Designing a nanobody against Citreimonas salinaria argininosuccinate lyase

The target is argininosuccinate lyase from Citreimonas salinaria, possibly just one domain of it. Its site consists mainly of strands and loops rich in acidic and aromatic side chains.

Target sequence: MTRLVLISCFSAVCLSTSALAQDTFTLDNNTGYTITAVFAAPSEDDDWGPNILGERIAHRETMEVTLDTETSGCMWDLRYEFSDGEFFEEYEVDVCRISGESYILE

Starting nanobody: EVQLVESGGGLVQTGGSLRLSCTASGSSSLPDSMGWYRQVPGTQYELVAGILRNGITLYEDSVKGRFTISRDNAKNTLYLQMNSLKPEDTGMYYCAGSSGWGKKRSWGQGTQVTVSS

Backbone model:
Amino acid sequence: MTRLVLISCFSAVCLSTSALAQDTFTLDNNTGYTITAVFAAPSEDDDWGPNILGERIAHRETMEVTLDTETSGCMWDLRYEFSDGEFFEEYEVDVCRISGESYILE
Amino acid sequence: EVQLVESGGGLVQTGGSLRLSCTASGSSSLPDSMGWYRQVPGTQYELVAGILRNGITLYEDSVKGRFTISRDNAKNTLYLQMNSLKPEDTGMYYCAGSSGWGKKRSWGQGTQVTVSS
Repeated sequence: MTRLVLISCFSAVCLSTSALAQDTFTLDNNTGYTITAVFAAPSEDDDWGPNILGERIAHRETMEVTLDTETSGCMWDLRYEFSDGEFFEEYEVDVCRISGESYILE
Repeated sequence: EVQLVESGGGLVQTGGSLRLSCTASGSSSLPDSMGWYRQVPGTQYELVAGILRNGITLYEDSVKGRFTISRDNAKNTLYLQMNSLKPEDTGMYYCAGSSGWGKKRSWGQGTQVTVSS
């Protein structure tokens, strides 16, 4: 007999996530091209980090991107590479402000 | 390396138009990846439009259909045609770009756009 374990969320446990180390936004690829790599780095850093894309993002597909804003702050640069050999770089993205939102590349 | 200089900003009424220009010097060509950004003082930069080396364009949803980004590689100039301007388009507009691999982006100094109601 499975008991329903829906317990009232205790504020203390739920609020422990208030020490969020990261923010997440949705990348929506509406470019007509497949995104083959995504790189992110804090805006003050001199180098890109590793490719953070697990699977390619086809046209009209989305992917959640999660960045460590607690450690590195809110301002990030992003680099998108496409299947045709083109790339686009975006600078000074406030990841904290766009958390939970969709960013549409079209 | 490359130096970017914006121009074309100004004061315009709601519903009006402006054409921004961004000219590159110190290089024989525009950066491969370029975009227009805007900032209201005290806020973060916001990408408005991007353009790839091959001329394919990208737009933030709020400006799509009203703004047009373009590049003229022969003149080393990036443009932003802004139509149907709204007060919320007010801000300092910057062009930025980079080529190849590495975080060696270039920013212009900005040009002010003010849209009155």

All structures and binding effects here are computed predictions, not laboratory measurements. Numbering is sequential along each chain, without an antibody scheme. Each round alters the parent sequence, the best nanobody so far, and substitutions carry forward only where stated.

How does G102M affect predicted recognition of the target?

Result: Recognition suffers greatly. Binder G102, in CDR3, only grazes target W48 and E89, and with methionine the nanobody cannot be placed reliably. The loop may need glycine's small size or flexibility.

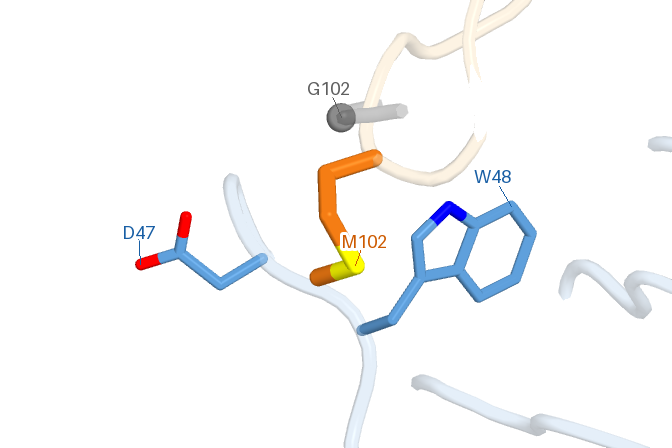
G102M is overlaid on the parent pose near target D47 and W48, with the old side chain gray, the new one orange and target residues blue. In every panel, a dashed line is a polar contact in that particular model; some don't hold up in repeat predictions, and the text doesn't count them.

Would you tag M34W/R105N as better, worse or a tie in predicted binding?

Result: Far worse. Binder M34 brushes target F88, while binder R105 forms salt bridges with target D77 and E92. No dependable pose remains. Either the added bulk or the lost charge could be responsible.

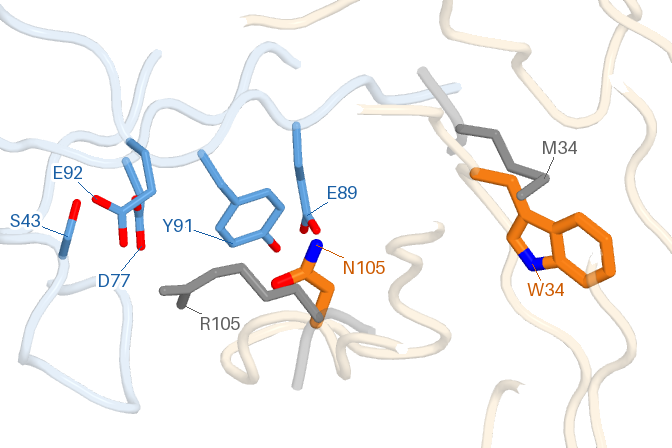
M34W/R105N is shown with target S43, D77, E89, Y91 and E92.

Is predicted binding preserved, improved or reduced following S98K?

Result: Sharply reduced. In CDR3, S98 hydrogen-bonds to target E89 and Y91, whereas the variant's placement is uncertain. Lysine may be too long here, despite the acidic surroundings.

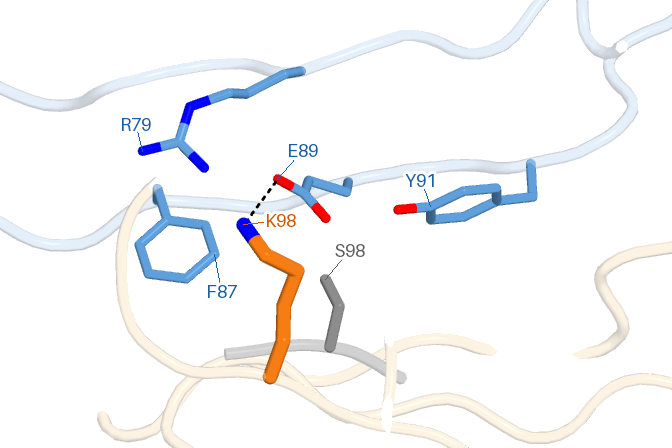
S98K is shown with target R79, F87, E89 and Y91.

What does G97W/W101F do to modelled recognition?

Result: Recognition suffers. In CDR3, G97 skims target Y91 and binder W101 rests against target F39, W48 and R79. Neither replacement holds a consistent contact. CDR1 also loses its hold on target F87 and E89, although binder E46 gains a salt bridge to target R97. Neither substitution can be blamed alone.

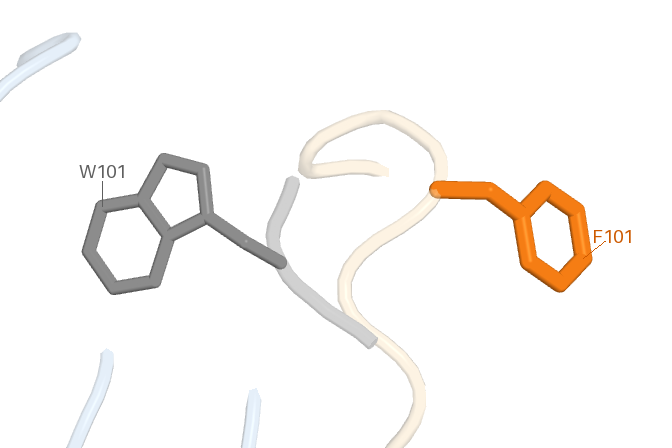
W101F is shown with the parent overlaid on the new pose and no target residue close enough to draw.

Is L58R predicted to be better, worse or a tie?

Result: Far worse. In CDR2, L58 lies against target F88 and E106, and arginine leaves no trustworthy pose. A charged side chain may be a poor replacement for leucine's nonpolar contact with the ring.

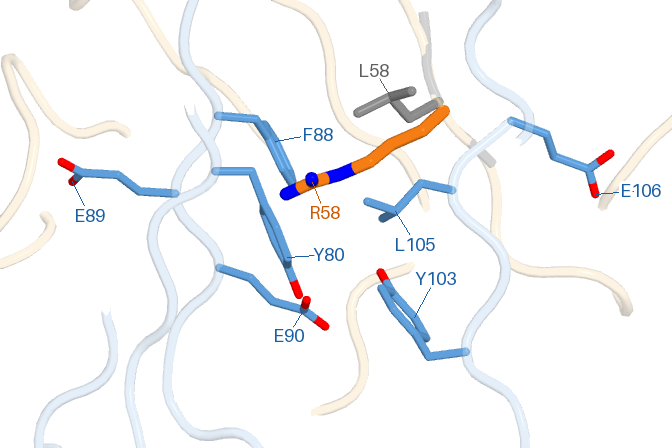
L58R is overlaid on the parent pose near target F88, Y103, L105 and E106.

Does I51E/L58V preserve, improve or reduce expected binding?

Result: Greatly reduced. Binder I51 only grazes target F88, which binder L58 packs against, and the variant has no reliable placement. Glutamate may disturb the nanobody's core, or valine may not reach the ring.

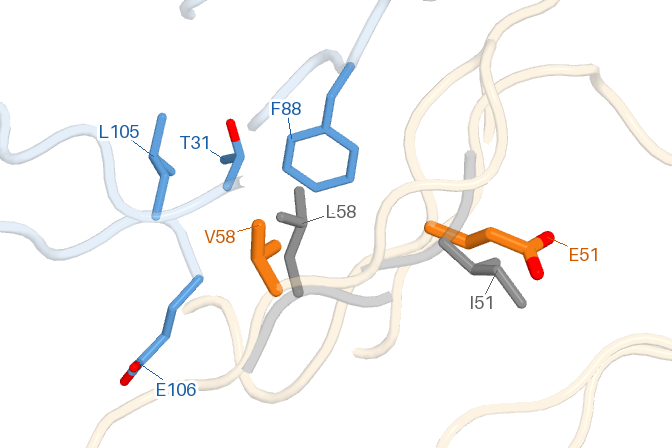
I51E/L58V is overlaid on the parent pose near target T31, F88, L105 and E106.

How does predicted recognition respond to I51W?

Result: It suffers badly. Binder I51 has little contact to lose, yet tryptophan leaves the pose uncertain. The contacts do not explain this, though isoleucine may support CDR2 from within.

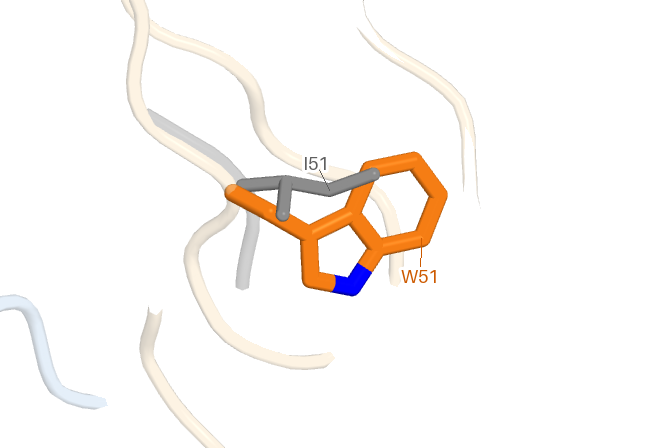
I51W is overlaid on the parent pose, with no target residue close enough to draw.

Which prediction fits S33D/L58S: better, worse or tie?

Result: Far worse. In CDR1, S33 touches target F87 and hydrogen-bonds to the backbone of target E89. The variant has no dependable pose. Aspartate may be repelled by this acidic strand, and serine may sacrifice the packing of binder L58 against target F88.

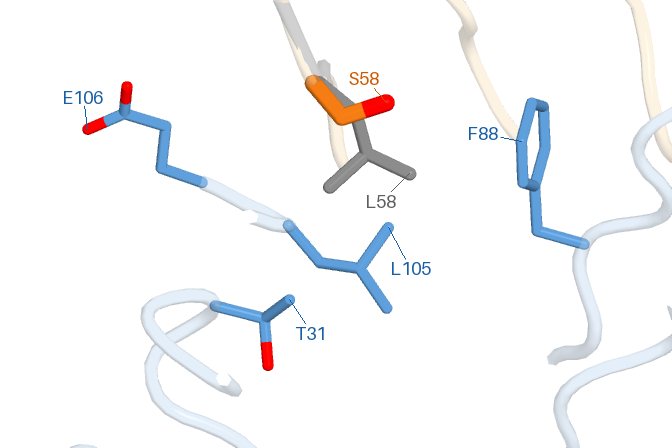
L58S is overlaid on the parent pose near target T31, F88, L105 and E106.

Is modelled binding preserved, improved or reduced after K103N?

Result: Roughly preserved. In CDR3, K103 forms a salt bridge with target D77 and hydrogen-bonds to the target backbone at P42, S43 and D45. Asparagine keeps only the D45 bond and contact with target D47, and binder S98 and G100 lose hydrogen bonds too. Lysine's extensive network therefore seems dispensable. The parent sequence stays unchanged.

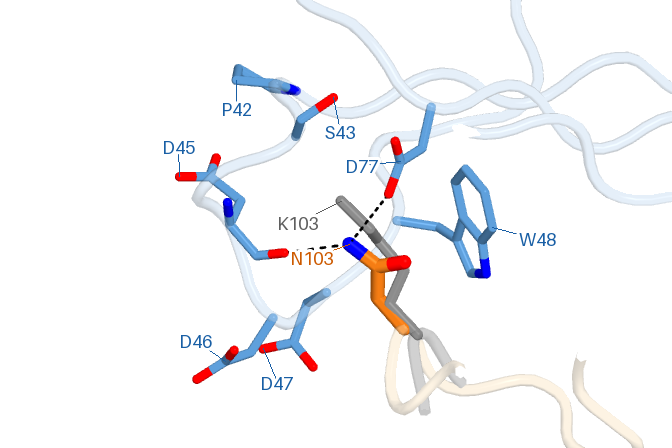
K103N is shown with target P42, S43, D45, D47, W48 and D77.

What effect does S99L/G102R have on predicted recognition?

Result: Recognition suffers greatly. Binder S99 brushes target F87, and binder G102 skims target W48 and E89. With both enlarged, no reliable pose emerges. This fits a need for glycine at binder position 102, though leucine may contribute.

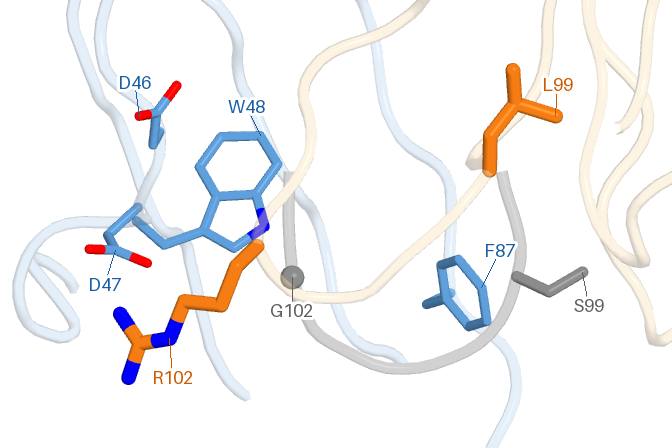
S99L/G102R is overlaid on the parent pose near target D46, D47, W48 and F87.

Would you tag the prediction for G50Q as better, worse or a tie?

Result: Far worse. At the start of CDR2, G50 scarcely reaches target F88, and glutamine leaves the placement uncertain. There may be little room beside that ring.

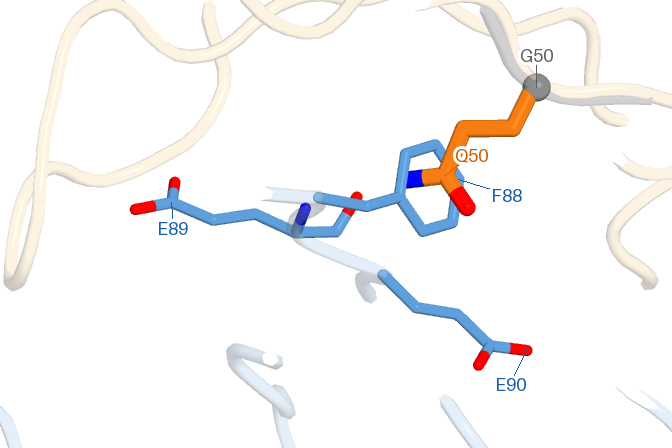
G50Q is overlaid on the parent pose near target F88, E89 and E90.

Is expected binding preserved, improved or reduced following G50A/L52Q?

Result: Sharply reduced. In CDR2, L52 sits against target F82, E86, F87 and F88, and the variant has no trustworthy pose. Polar glutamine may suit this largely aromatic patch poorly, or even alanine may crowd binder position 50.

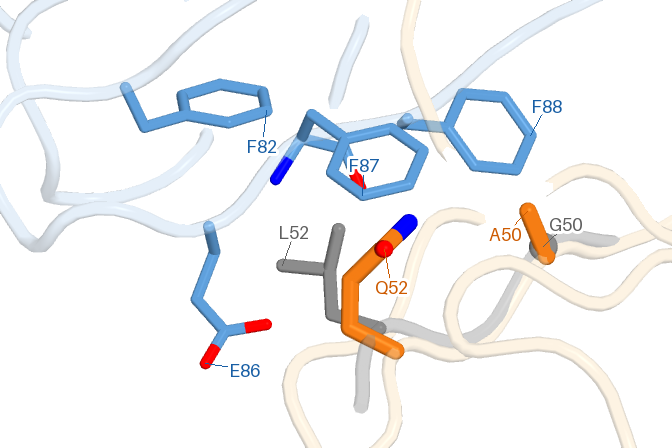
G50A/L52Q is overlaid on the parent pose near target F82, E86, F87 and F88.

How does W101D/K103R affect modelled recognition?

Result: Recognition improves. Binder D101 gives up tryptophan's contacts with target F39, W48 and R79. Binder R103 keeps the salt bridge to target D77, the backbone bond to D45 and the packing against W48. Binder G102 gains a backbone hydrogen bond to target W48, while other contacts go, including the salt bridge from binder R105 to target E92.

Arginine's flat, charged tip may suit this acidic, aromatic spot, but neither substitution can be credited alone. Both enter the parent sequence.

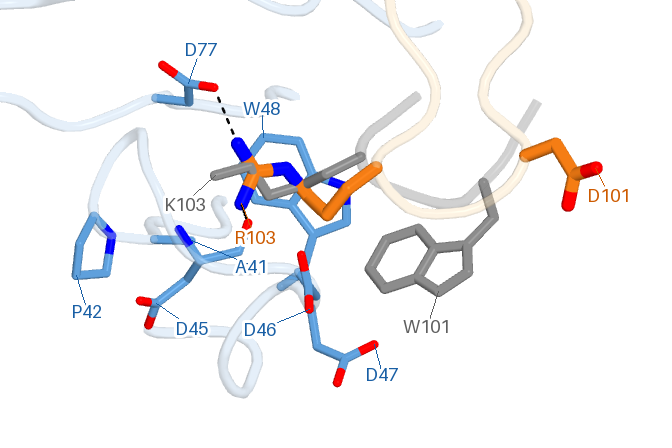
W101D/K103R is shown with target D45, D46, D47, W48 and D77.

Is L52A predicted to be better, worse or a tie?

Result: Far better. Leucine's packing against target F82, E86, F87 and F88 shrinks to a light touch on F87 and F88. Binder I56 now reaches target F82 and L105, although binder L47, A96 and R105 lose contacts. A smaller side chain may let CDR2 settle more snugly, which glutamine would not allow. L52A joins the parent sequence.

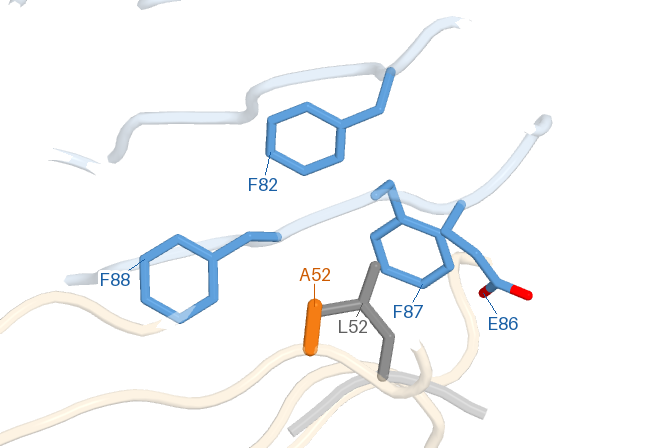
L52A is shown with target F82, E86, F87 and F88.

Does D32N preserve, improve or reduce predicted binding?

Result: Essentially preserved. Both side chains at this CDR1 position lean on target F87, suggesting that the charge matters little. The substitution is not kept.

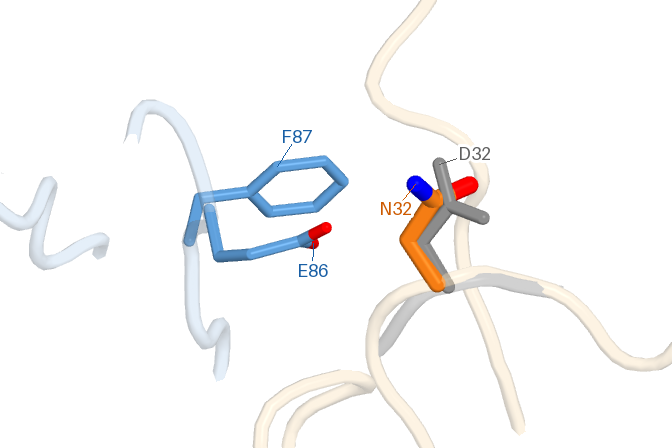
D32N is shown with target E86 and F87.

What does S98F do to predicted recognition?

Result: Recognition suffers greatly. Serine's hydrogen bond to target E89 gives way to packing against target E89 and Y91. Despite some gains elsewhere, binder G102 loses its bond to target W48, and binder R105 its salt bridge to target D77. As with lysine, bulk here may displace CDR3.

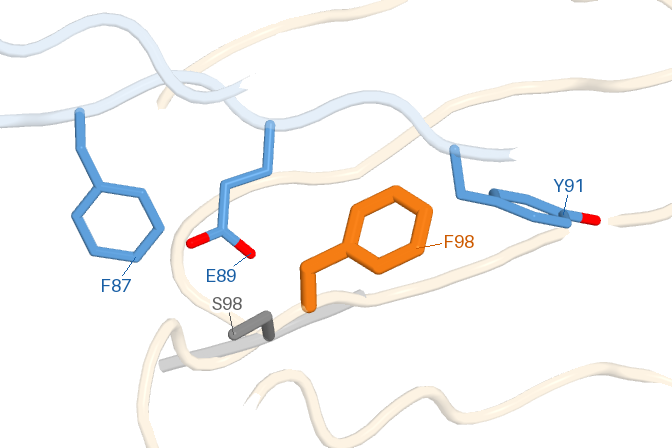
S98F is shown with target F87, E89 and Y91.

Which prediction fits I56K/R105E: better, worse or tie?

Result: Far worse. The nanobody adopts a different pose. Binder position 56 leaves target T31, Y33, F82 and L105 for the acidic region around target D45 and D77. Binder position 105 leaves target D77 and Y91 for E86 and F87. Charging a nonpolar contact and reversing a salt-bridging charge may both disfavor the earlier arrangement.

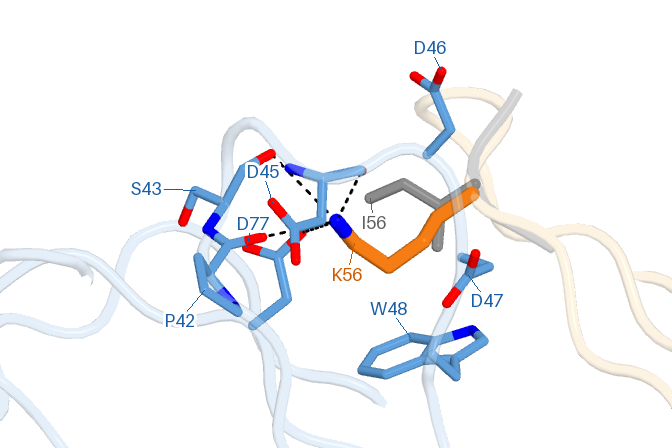
I56K is shown near target D45, D47, W48 and D77, with the parent overlaid on the new pose.

The best design overall carries L52A/W101D/K103R. It is predicted to bind far better than the starting nanobody, with a confidently modelled interface.

Final sequence: EVQLVESGGGLVQTGGSLRLSCTASGSSSLPDSMGWYRQVPGTQYELVAGIARNGITLYEDSVKGRFTISRDNAKNTLYLQMNSLKPEDTGMYYCAGSSGDGRKRSWGQGTQVTVSS

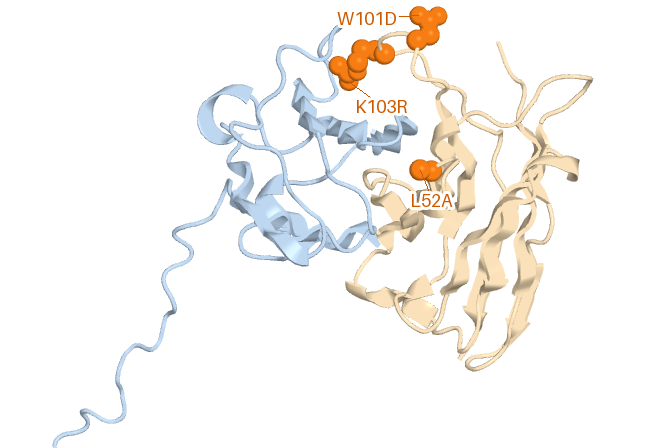
The final complex shows the target in pale blue, the binder in pale orange and the L52A/W101D/K103R side chains as orange spheres.

The predictions favor a binder that meets this target's aromatic patches with nonpolar side chains and its acids with well-placed positive charges. Binder I56 covers target Y33, F82 and L105, binder L58 covers target F88, Y103 and L105, and framework Y37 meets target Y91. Binder R53, K64, R103 and R105 form salt bridges with target E86, E106, D77 and D77 respectively, although asparagine is tolerated at position 103 in the starting design.

Between these contacts, the predictions favor small binder residues: alanine at 52, glycine at 50 and 102, and hydrogen-bonding serine at 98 and perhaps 33. Position 32 accepts aspartate or asparagine, and 101 needs no aromatic ring when paired with R103. They disfavor bulk at 50, 51, 98 and 102 and arginine at 58. On the weaker evidence of paired substitutions, they also disfavor charging I56 or removing the positive charge of R105.